User: What is the target, and where is the site? These are the starting sequences.

Target: MLKVLVACGCGMGSSQLLKKNCSTVLKNLGVEHTVHHTSIDEAKSTAHDYDLIVVGENFVSHLKVKEGTIVVGLKNLMNKKELETKLKESGIV

Nanobody binder: DVQLVESGGGLVQPGGSLRLSCAASGRTVSDLGMGWFRQAPGKEREFVVAIDTDDDITDAVSLEGRFTISRDNAKNTVYLQINSLRPEDTAVYYCASWDSDDDEYDDGYEPQFYWGQGTLVTVSS

The predicted pose of the binder on its target:
């Protein structure tokens, strides 16, 4: 069971879309998961509770994570193909 | 760039139905993620439903499946079917699009959407 955090500056509405995109990609890769969304500011303090963090590429360096946590930075938050590619490159699958 | 024009809003009674249209130009709707958002008076814009280029549909759980998105590629148009209308559905409804393949698109903070001007839906008894 992979604990996933998606972080952006987007409101409650957009968070449902981003969470679903992430869940769709993980499901297609055969990864059992839970997905949560938070703000980028809150993610700075909660990222250590997660196995995988998905954020905009410009914010990857802003996060401090524990050893073993994978951080994926997206150039385009809506790009499921980019997410899939970067997840495969990360070794999570 | 894409231009989006919503239409079909109006005054309806509770329990009624409406179909909103979002006509696109400048881009082909089958190449874009497309979605609907709404903004009620005094509230933040909220997500309603979206369809991506792979036909994956995401809908807001709180709306109980009353909102259905569809795409008509021949007309380059996206629709929102709204059923069982309630007074709390009163809002300006906005069509949005995004380009999932654009590597220069993301500022890293929030999704980059192109927006229409909105169409008003009023539900009153």
């Amino acid at each position: 069971m992979l604990k996933v955090l998606v972080a952006c500056g987007c409101g409650m509405g957009s968070s449902q879309l981003l969470k679903k995109n992430c869940s769709t990609v993980l499901k297609n890769l055969g990864v059992e998961h839970t997905v949560h969304h938070t703000s980028i500011d809150e993610a700075k303090s909660t990222a250590h509770d997660y196995d995988l963090i998905v954020v905009g590429e410009n914010f990857v360096s802003h996060l401090k994570v524990k050893e073993g946590t994978i951080v994926v930075g997206l150039k385009n938050l809506m790009n499921k193909k980019e997410l899939e590619t970067k997840l495969k490159e990360s070794g999570i699958v | 760039d894409v231009q989006l024009v919503e239409s079909g809003g109006g005054l309806v009674q509770p329990g009624g139905s409406l179909r909103l249209s979002c006509a696109a130009s400048g881009r082909t709707v089958s190449d874009l993620g497309m979605g609907w958002f709404r903004q009620a008076p005094g509230k933040e814009r909220e997500f309603v439903v979206a369809i991506d280029t792979d036909d994956d549909i995401t809908d807001a759980v709180s709306l109980e499946g009353r909102f259905t998105i569809s795409r008509d590629n021949a007309k380059n148009t996206v629709y929102l079917q709204i059923n069982s209308l309630r007074p709390e559905d009163t809002a300006v409804y906005y069509c949005a699009s995004w380009d999932s393949d654009d590597d220069e698109y993301d500022d890293g903070y929030e999704p980059q959407f192109y927006w229409g001007q909105g169409t008003l839906v009023t539900v009153s008894s």

Model: The target is the EIIB component of an ascorbate-specific bacterial phosphotransferase system. Its site includes the C8–C10 loop, the helix carrying L17 and K20, the patch from G56 to F59, and the stretch from L74 to E82. Numbering is sequential along each chain, not an antibody scheme. All structures and binding effects here are computed predictions, not measurements.

User: What does D59E/S100G/G108D do to the starting nanobody?

Model: It is predicted to be very harmful. The binder shifts, G100's backbone bonds to target N76 instead of N79, and Y109 loses its backbone bond with target G9. The new acidic side chains only graze the target's lysines.

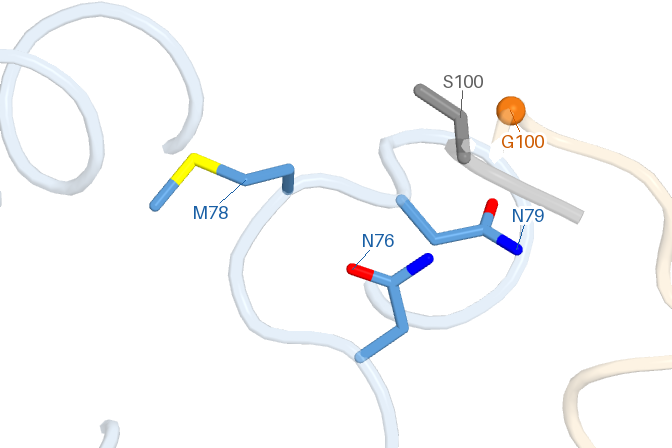
S100G beside target N76, M78 and N79, with the old side chain gray, the new one orange and the target blue. Dashes in these pictures mark polar contacts in a single prediction; the discussion ignores those that don't recur across predictions.

User: And D106R/G108I/F113T?

Model: A weaker binder is expected. I108 reaches target F59, but R106 gives up a backbone bond with target K75, and the small, polar T113 loses the phenylalanine's contact with target M78.

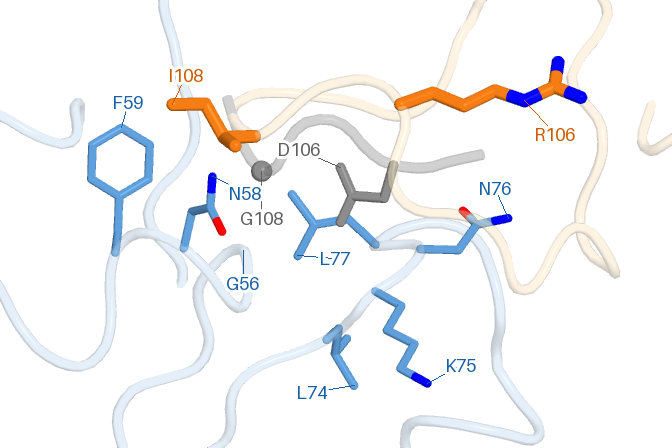
G108I and D106R near target F59 and K75.

User: What about D59Y/D101R/G108Y?

Model: These changes are predicted to be harmful. Y108 lies against target G56, N58, F59 and K75, but the pose moves, breaking the binder's backbone bonds to target G9 and, from D102, to N76. The ring may fit only by displacing its loop.

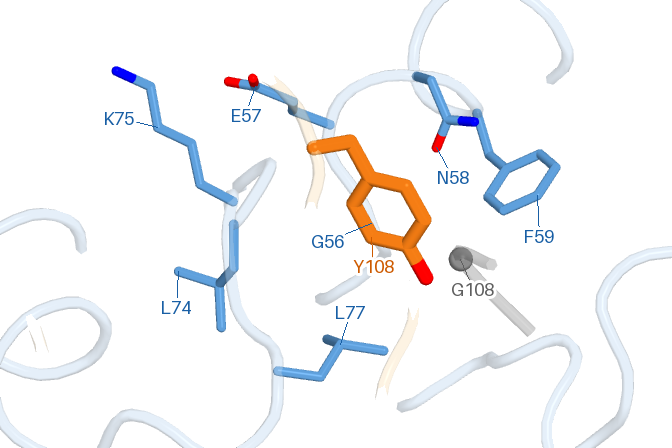
G108Y near target G56, F59 and K75, with the old binder overlaid on the new pose.

User: How does S100G/G108P/F113I fare?

Model: It is expected to bind more weakly. G100 keeps the bond to target N79 and P108 meets target N58, but I113 loses target M78, and binder D56 loses its salt bridge to target K80.

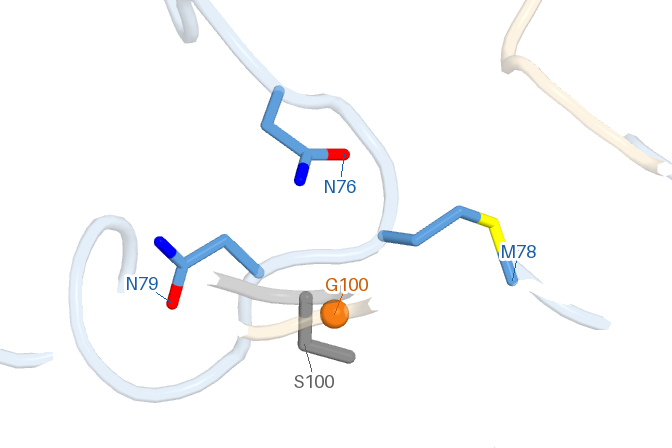
S100G beside target N76, M78 and N79.

User: And D99N/S100T/D101E?

Model: This design is predicted to be harmless, with no gain either, so the starting design stays. N99 retains the backbone bond to target N76, which apparently needs no negative charge, while T100 only brushes target N79.

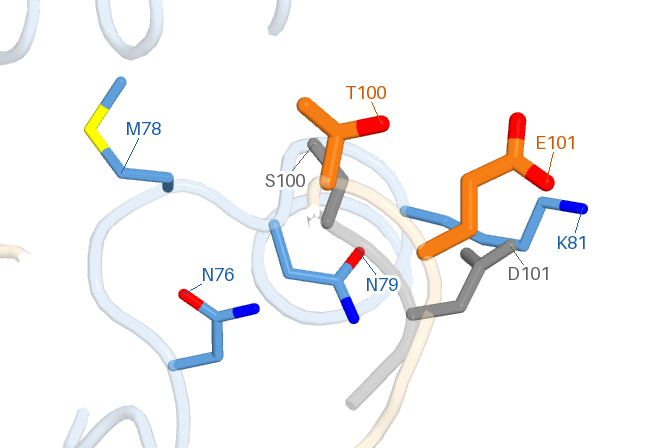
S100T and D101E near target N76, N79 and K81.

User: What happens with D99P/Y105F/Y109E?

Model: Expect a weaker binder. P99 still bonds to target N76, but E109 loses the tyrosine's hold on target G9, I40 and F59. A charged side chain probably suits that nonpolar patch poorly.

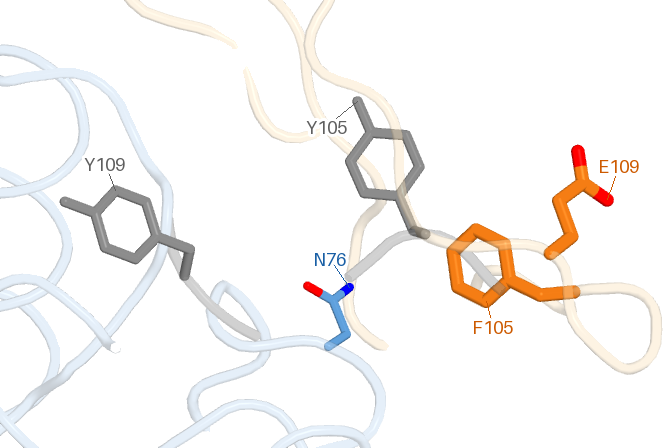
Y109E and Y105F with target N76, the old binder overlaid on the new pose.

User: And D52Y/D54N/W98Q?

Model: It is predicted to be very harmful, and its placement is too uncertain to read new contacts. It removes two acids paired with target K80 and a tryptophan covering target L17 and M78; either loss could matter.

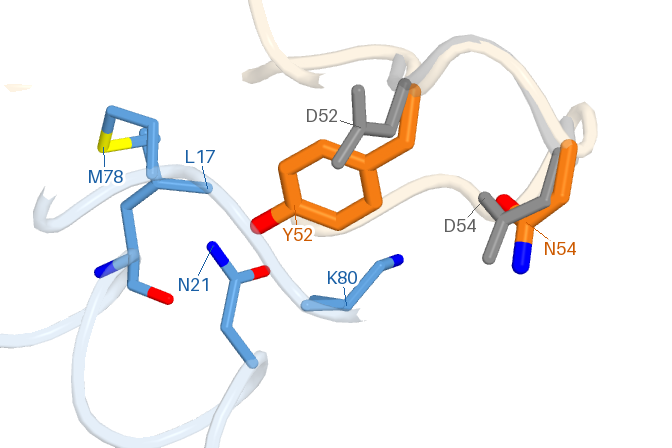
D52Y and D54N near target K80, with the variant laid onto the earlier pose.

User: What about G108L/P111L?

Model: The pair is predicted to be harmful. L108 finds no lasting partner, while L111 keeps target C10 and L18 but trades M78 for L77. Replacing glycine and proline may also disturb the loop's shape.

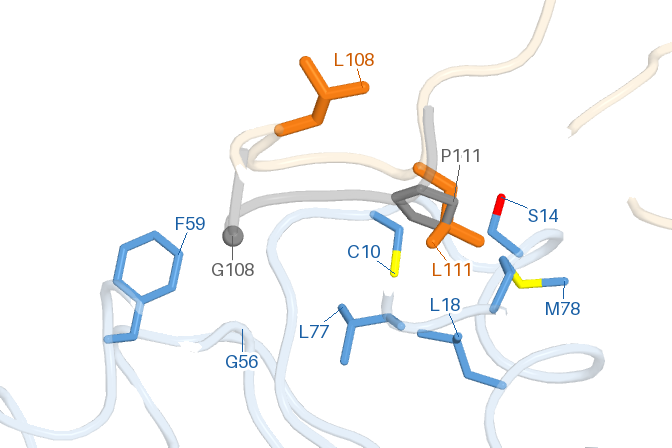
P111L and G108L near target C10, L18, F59 and L77.

User: And D102Y/Y105N?

Model: This is expected to be a stronger binder, and it becomes the best design so far. D102 made a backbone bond to target N76, whereas Y102 rests against target K75, N76, N79 and E82, plausibly because a ring with a hydroxyl suits that polar surface. N105 gives up only slight contacts. The pose shifts, bringing binder F37 and R45 onto target Q16, so credit cannot be assigned to one change.

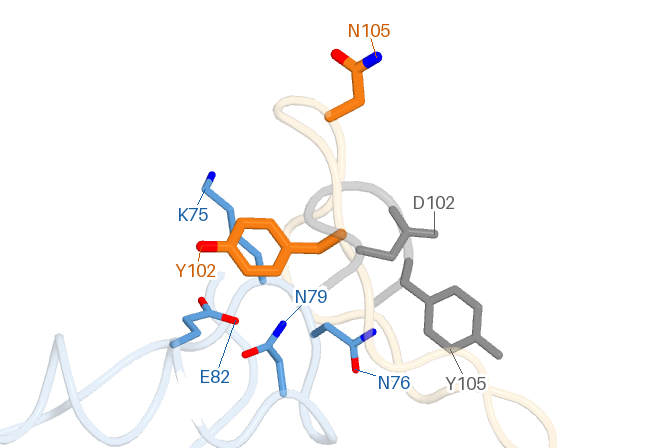
D102Y and Y105N near target K75, N76, N79 and E82.

User: Building on that design, what does T58Q/D107R/F113Q do?

Model: A much weaker binder is expected. In a shifted pose, Q58 trades hydrogen bonds to target N21 and K80 for one to T24, and R107 loses backbone bonds with target E57 and N58. Q113 abandons most of the phenylalanine's contact with target G13, S14, L17 and M78.

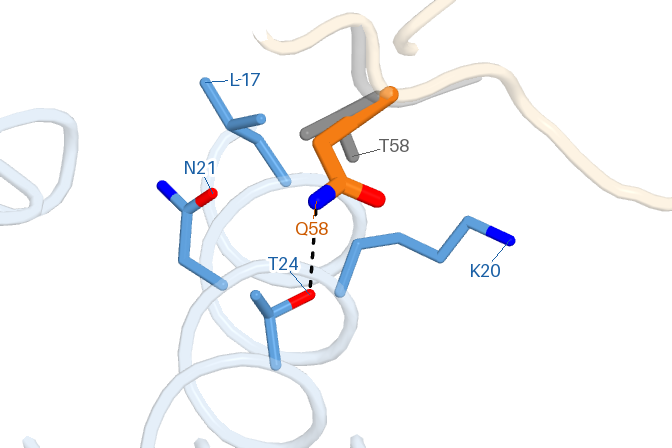
T58Q near target K20, N21 and T24, with the old binder overlaid on the new pose.

User: And T58S/W98Y/D103S?

Model: These changes are predicted to be harmful. Y98 still covers target L17 and M78, and position 103 stays peripheral. S58, lacking threonine's methyl group, no longer holds target K20, N21 or K80 firmly.

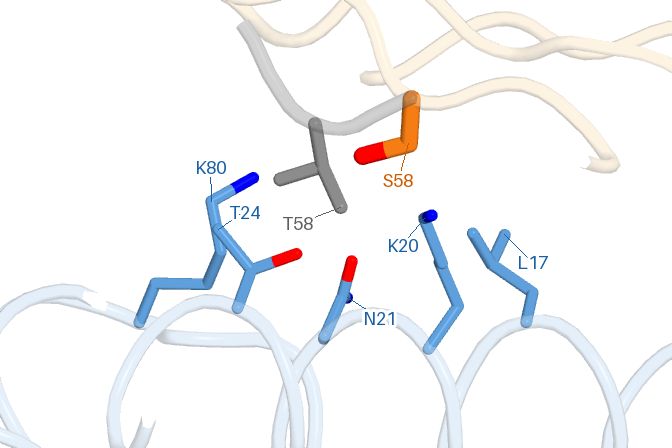
T58S near target K20, N21 and K80.

User: How about Y102R/F113N?

Model: It is expected to bind more weakly, in a different pose. Both rings' broad contacts give way to hydrogen bonds, from R102's backbone to target N79 and from N113 to target N76, probably a poor exchange for buried surface.

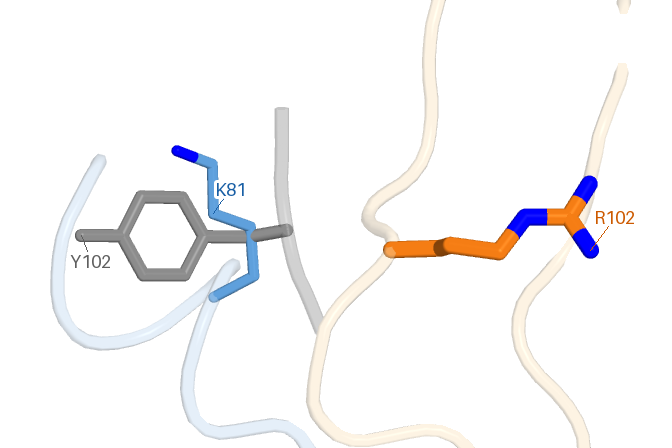
Y102R with target K81, the old binder overlaid on the new pose.

User: And S100L/D101L/G108F?

Model: The predicted effect is harmful. L100 reaches target M78, L101 keeps its bond to target N76, and F108 meets the target's F59 patch. However, the glycine's backbone bonds with target L74 and K75 disappear, which may outweigh the added contact.

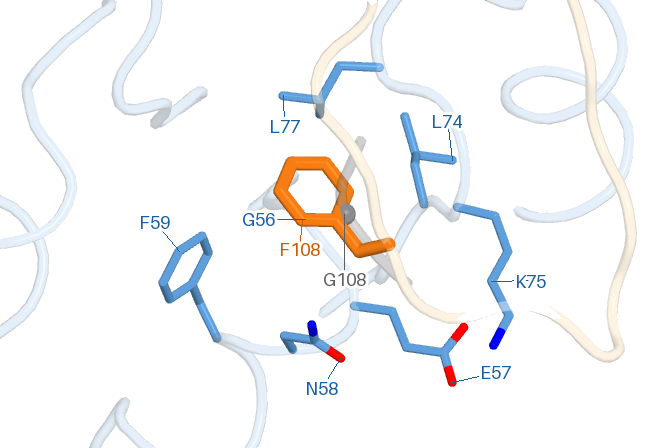
G108F near target F59, L74, K75 and L77.

User: What does D99T/D101P/D103E do?

Model: It is predicted to be severely harmful. The pose shifts, and binder positions 99, 100 and 101 all lose their backbone bonds to target N76. Proline has no amide hydrogen to donate, which may contribute at 101.

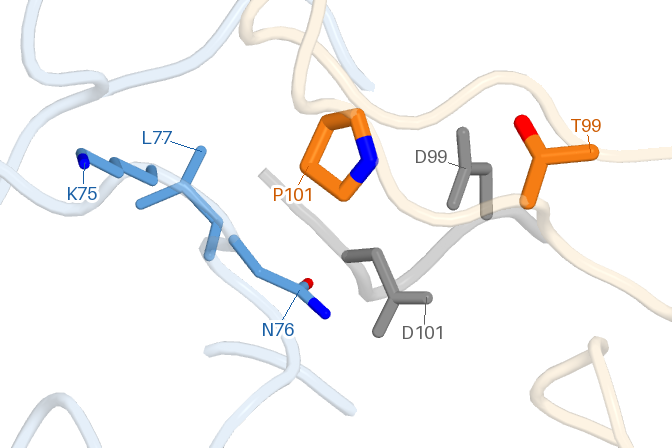
D101P and D99T near target N76, with the old binder overlaid on the new pose.

User: And D54A/Y102H/Y109L?

Model: A weaker binder is expected. Position 54 makes no lasting contact either way, but the smaller H102 only grazes target N79. As the pose moves, L109 exchanges backbone bonds with target K75 and L77 for contact with G9 and F59.

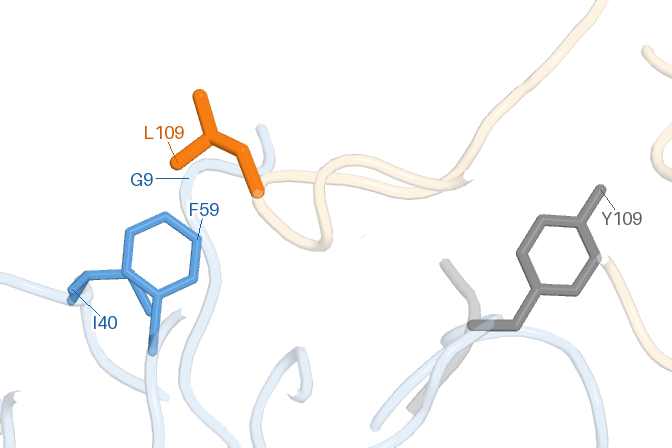
Y109L near target G9, I40 and F59, with the old binder overlaid on the new pose.

User: What about D106T/Y109L/E110H?

Model: This design is predicted to be very harmful. The pose shifts, L109 again moves to target G9 and F59, and T106 loosens from target K75. H110 keeps a bond to target G9 but loses the glutamate's contacts with C8, S14 and L77.

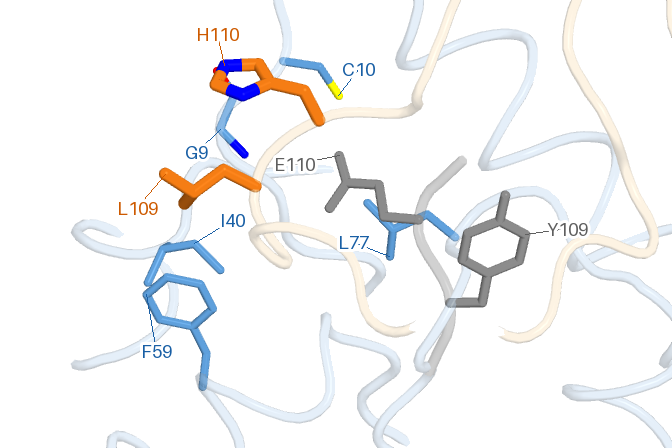
Y109L and E110H near target G9, C10 and F59, with the old binder overlaid on the new pose.

User: And S100M/Y102F/D106N?

Model: Expect a far weaker binder. M100 touches target M78 but loses backbone bonds to N76 and N79. Without the hydroxyl, F102 no longer reaches target N79 or E82, and neutral N106 slips from target K75. Binder D107 also sits near the like-charged target E57.

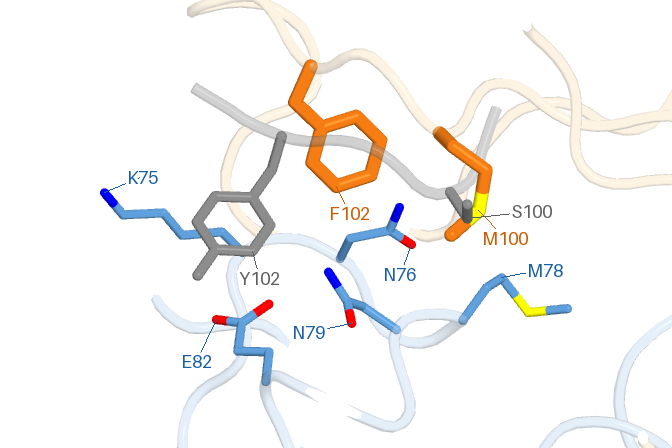
Y102F and S100M near target N76, M78, N79 and E82.

User: How does D54V/D101G/Y109K fare?

Model: It is predicted to be harmful. V54 stays clear of the target and G101 preserves the bond to target N76. K109 loses the backbone bonds with target K75 and L77 and only skims N58.

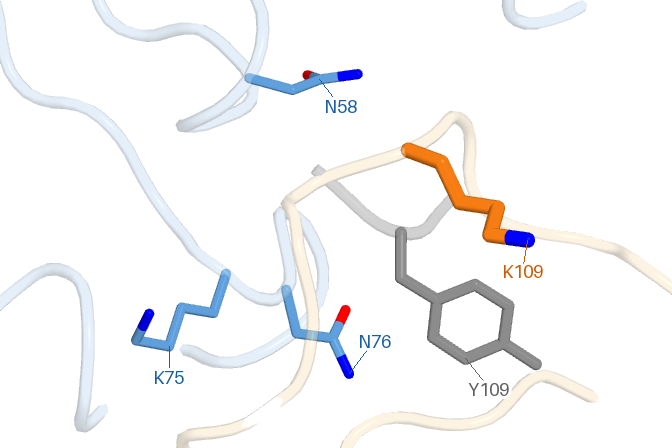
Y109K near target N58, K75 and N76.

User: And S100D/D101G/Y109G?

Model: These changes are predicted to be helpful and are carried forward. D100 loses its bond to target N76 but keeps N79 and adds contact with M78, while G101 still bonds to N76. G109 gives up the tyrosine's backbone bonds and lightly touches target G56, N58 and F59. The contacts do not fully explain the gain; glycine may let the loop settle, and D100 may complement the target's nearby lysines. D101G also appears in the previous design, so it does not guarantee improvement.

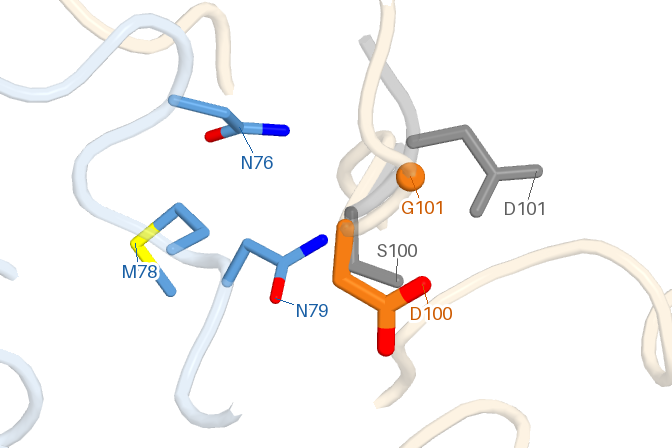
S100D and D101G beside target N76, M78 and N79.

User: Which design is best overall?

Model: The one carrying S100D/D101G/D102Y/Y105N/Y109G. It is expected to be a much stronger binder than the start, with a confidently modelled interface.

Final sequence: DVQLVESGGGLVQPGGSLRLSCAASGRTVSDLGMGWFRQAPGKEREFVVAIDTDDDITDAVSLEGRFTISRDNAKNTVYLQINSLRPEDTAVYYCASWDDGYDENDDGGEPQFYWGQGTLVTVSS

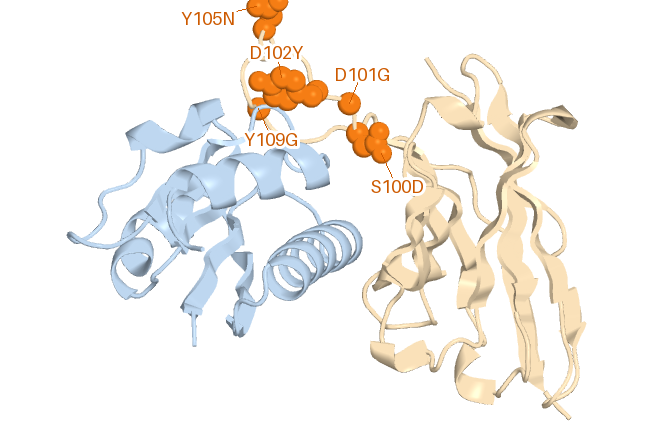
The final complex, with the target pale blue, the binder pale orange and the changed side chains as orange spheres.

User: What does this target want from a binder?

Model: The predictions favor nonpolar cover for target L17 and M78, supplied by binder F47, A50, W98, P111 and F113. They favor tyrosine at 102 against target K75 and E82, and threonine at 58 beside target K20. Binder D52, D54 and D106 complement target K80, K81 and K75, while E110 bonds to target G9.

Much of the rest is backbone bonding: binder 99–101 with target N76 and N79, and 107–108 with target E57 and N58. Glycines at 108 and 109 may help the loop make that fit.

The predictions argue against replacing G108, F113 or Y102, and against proline at 101 or a charged residue at 109. Because the changes come in groups, these are patterns rather than isolated effects.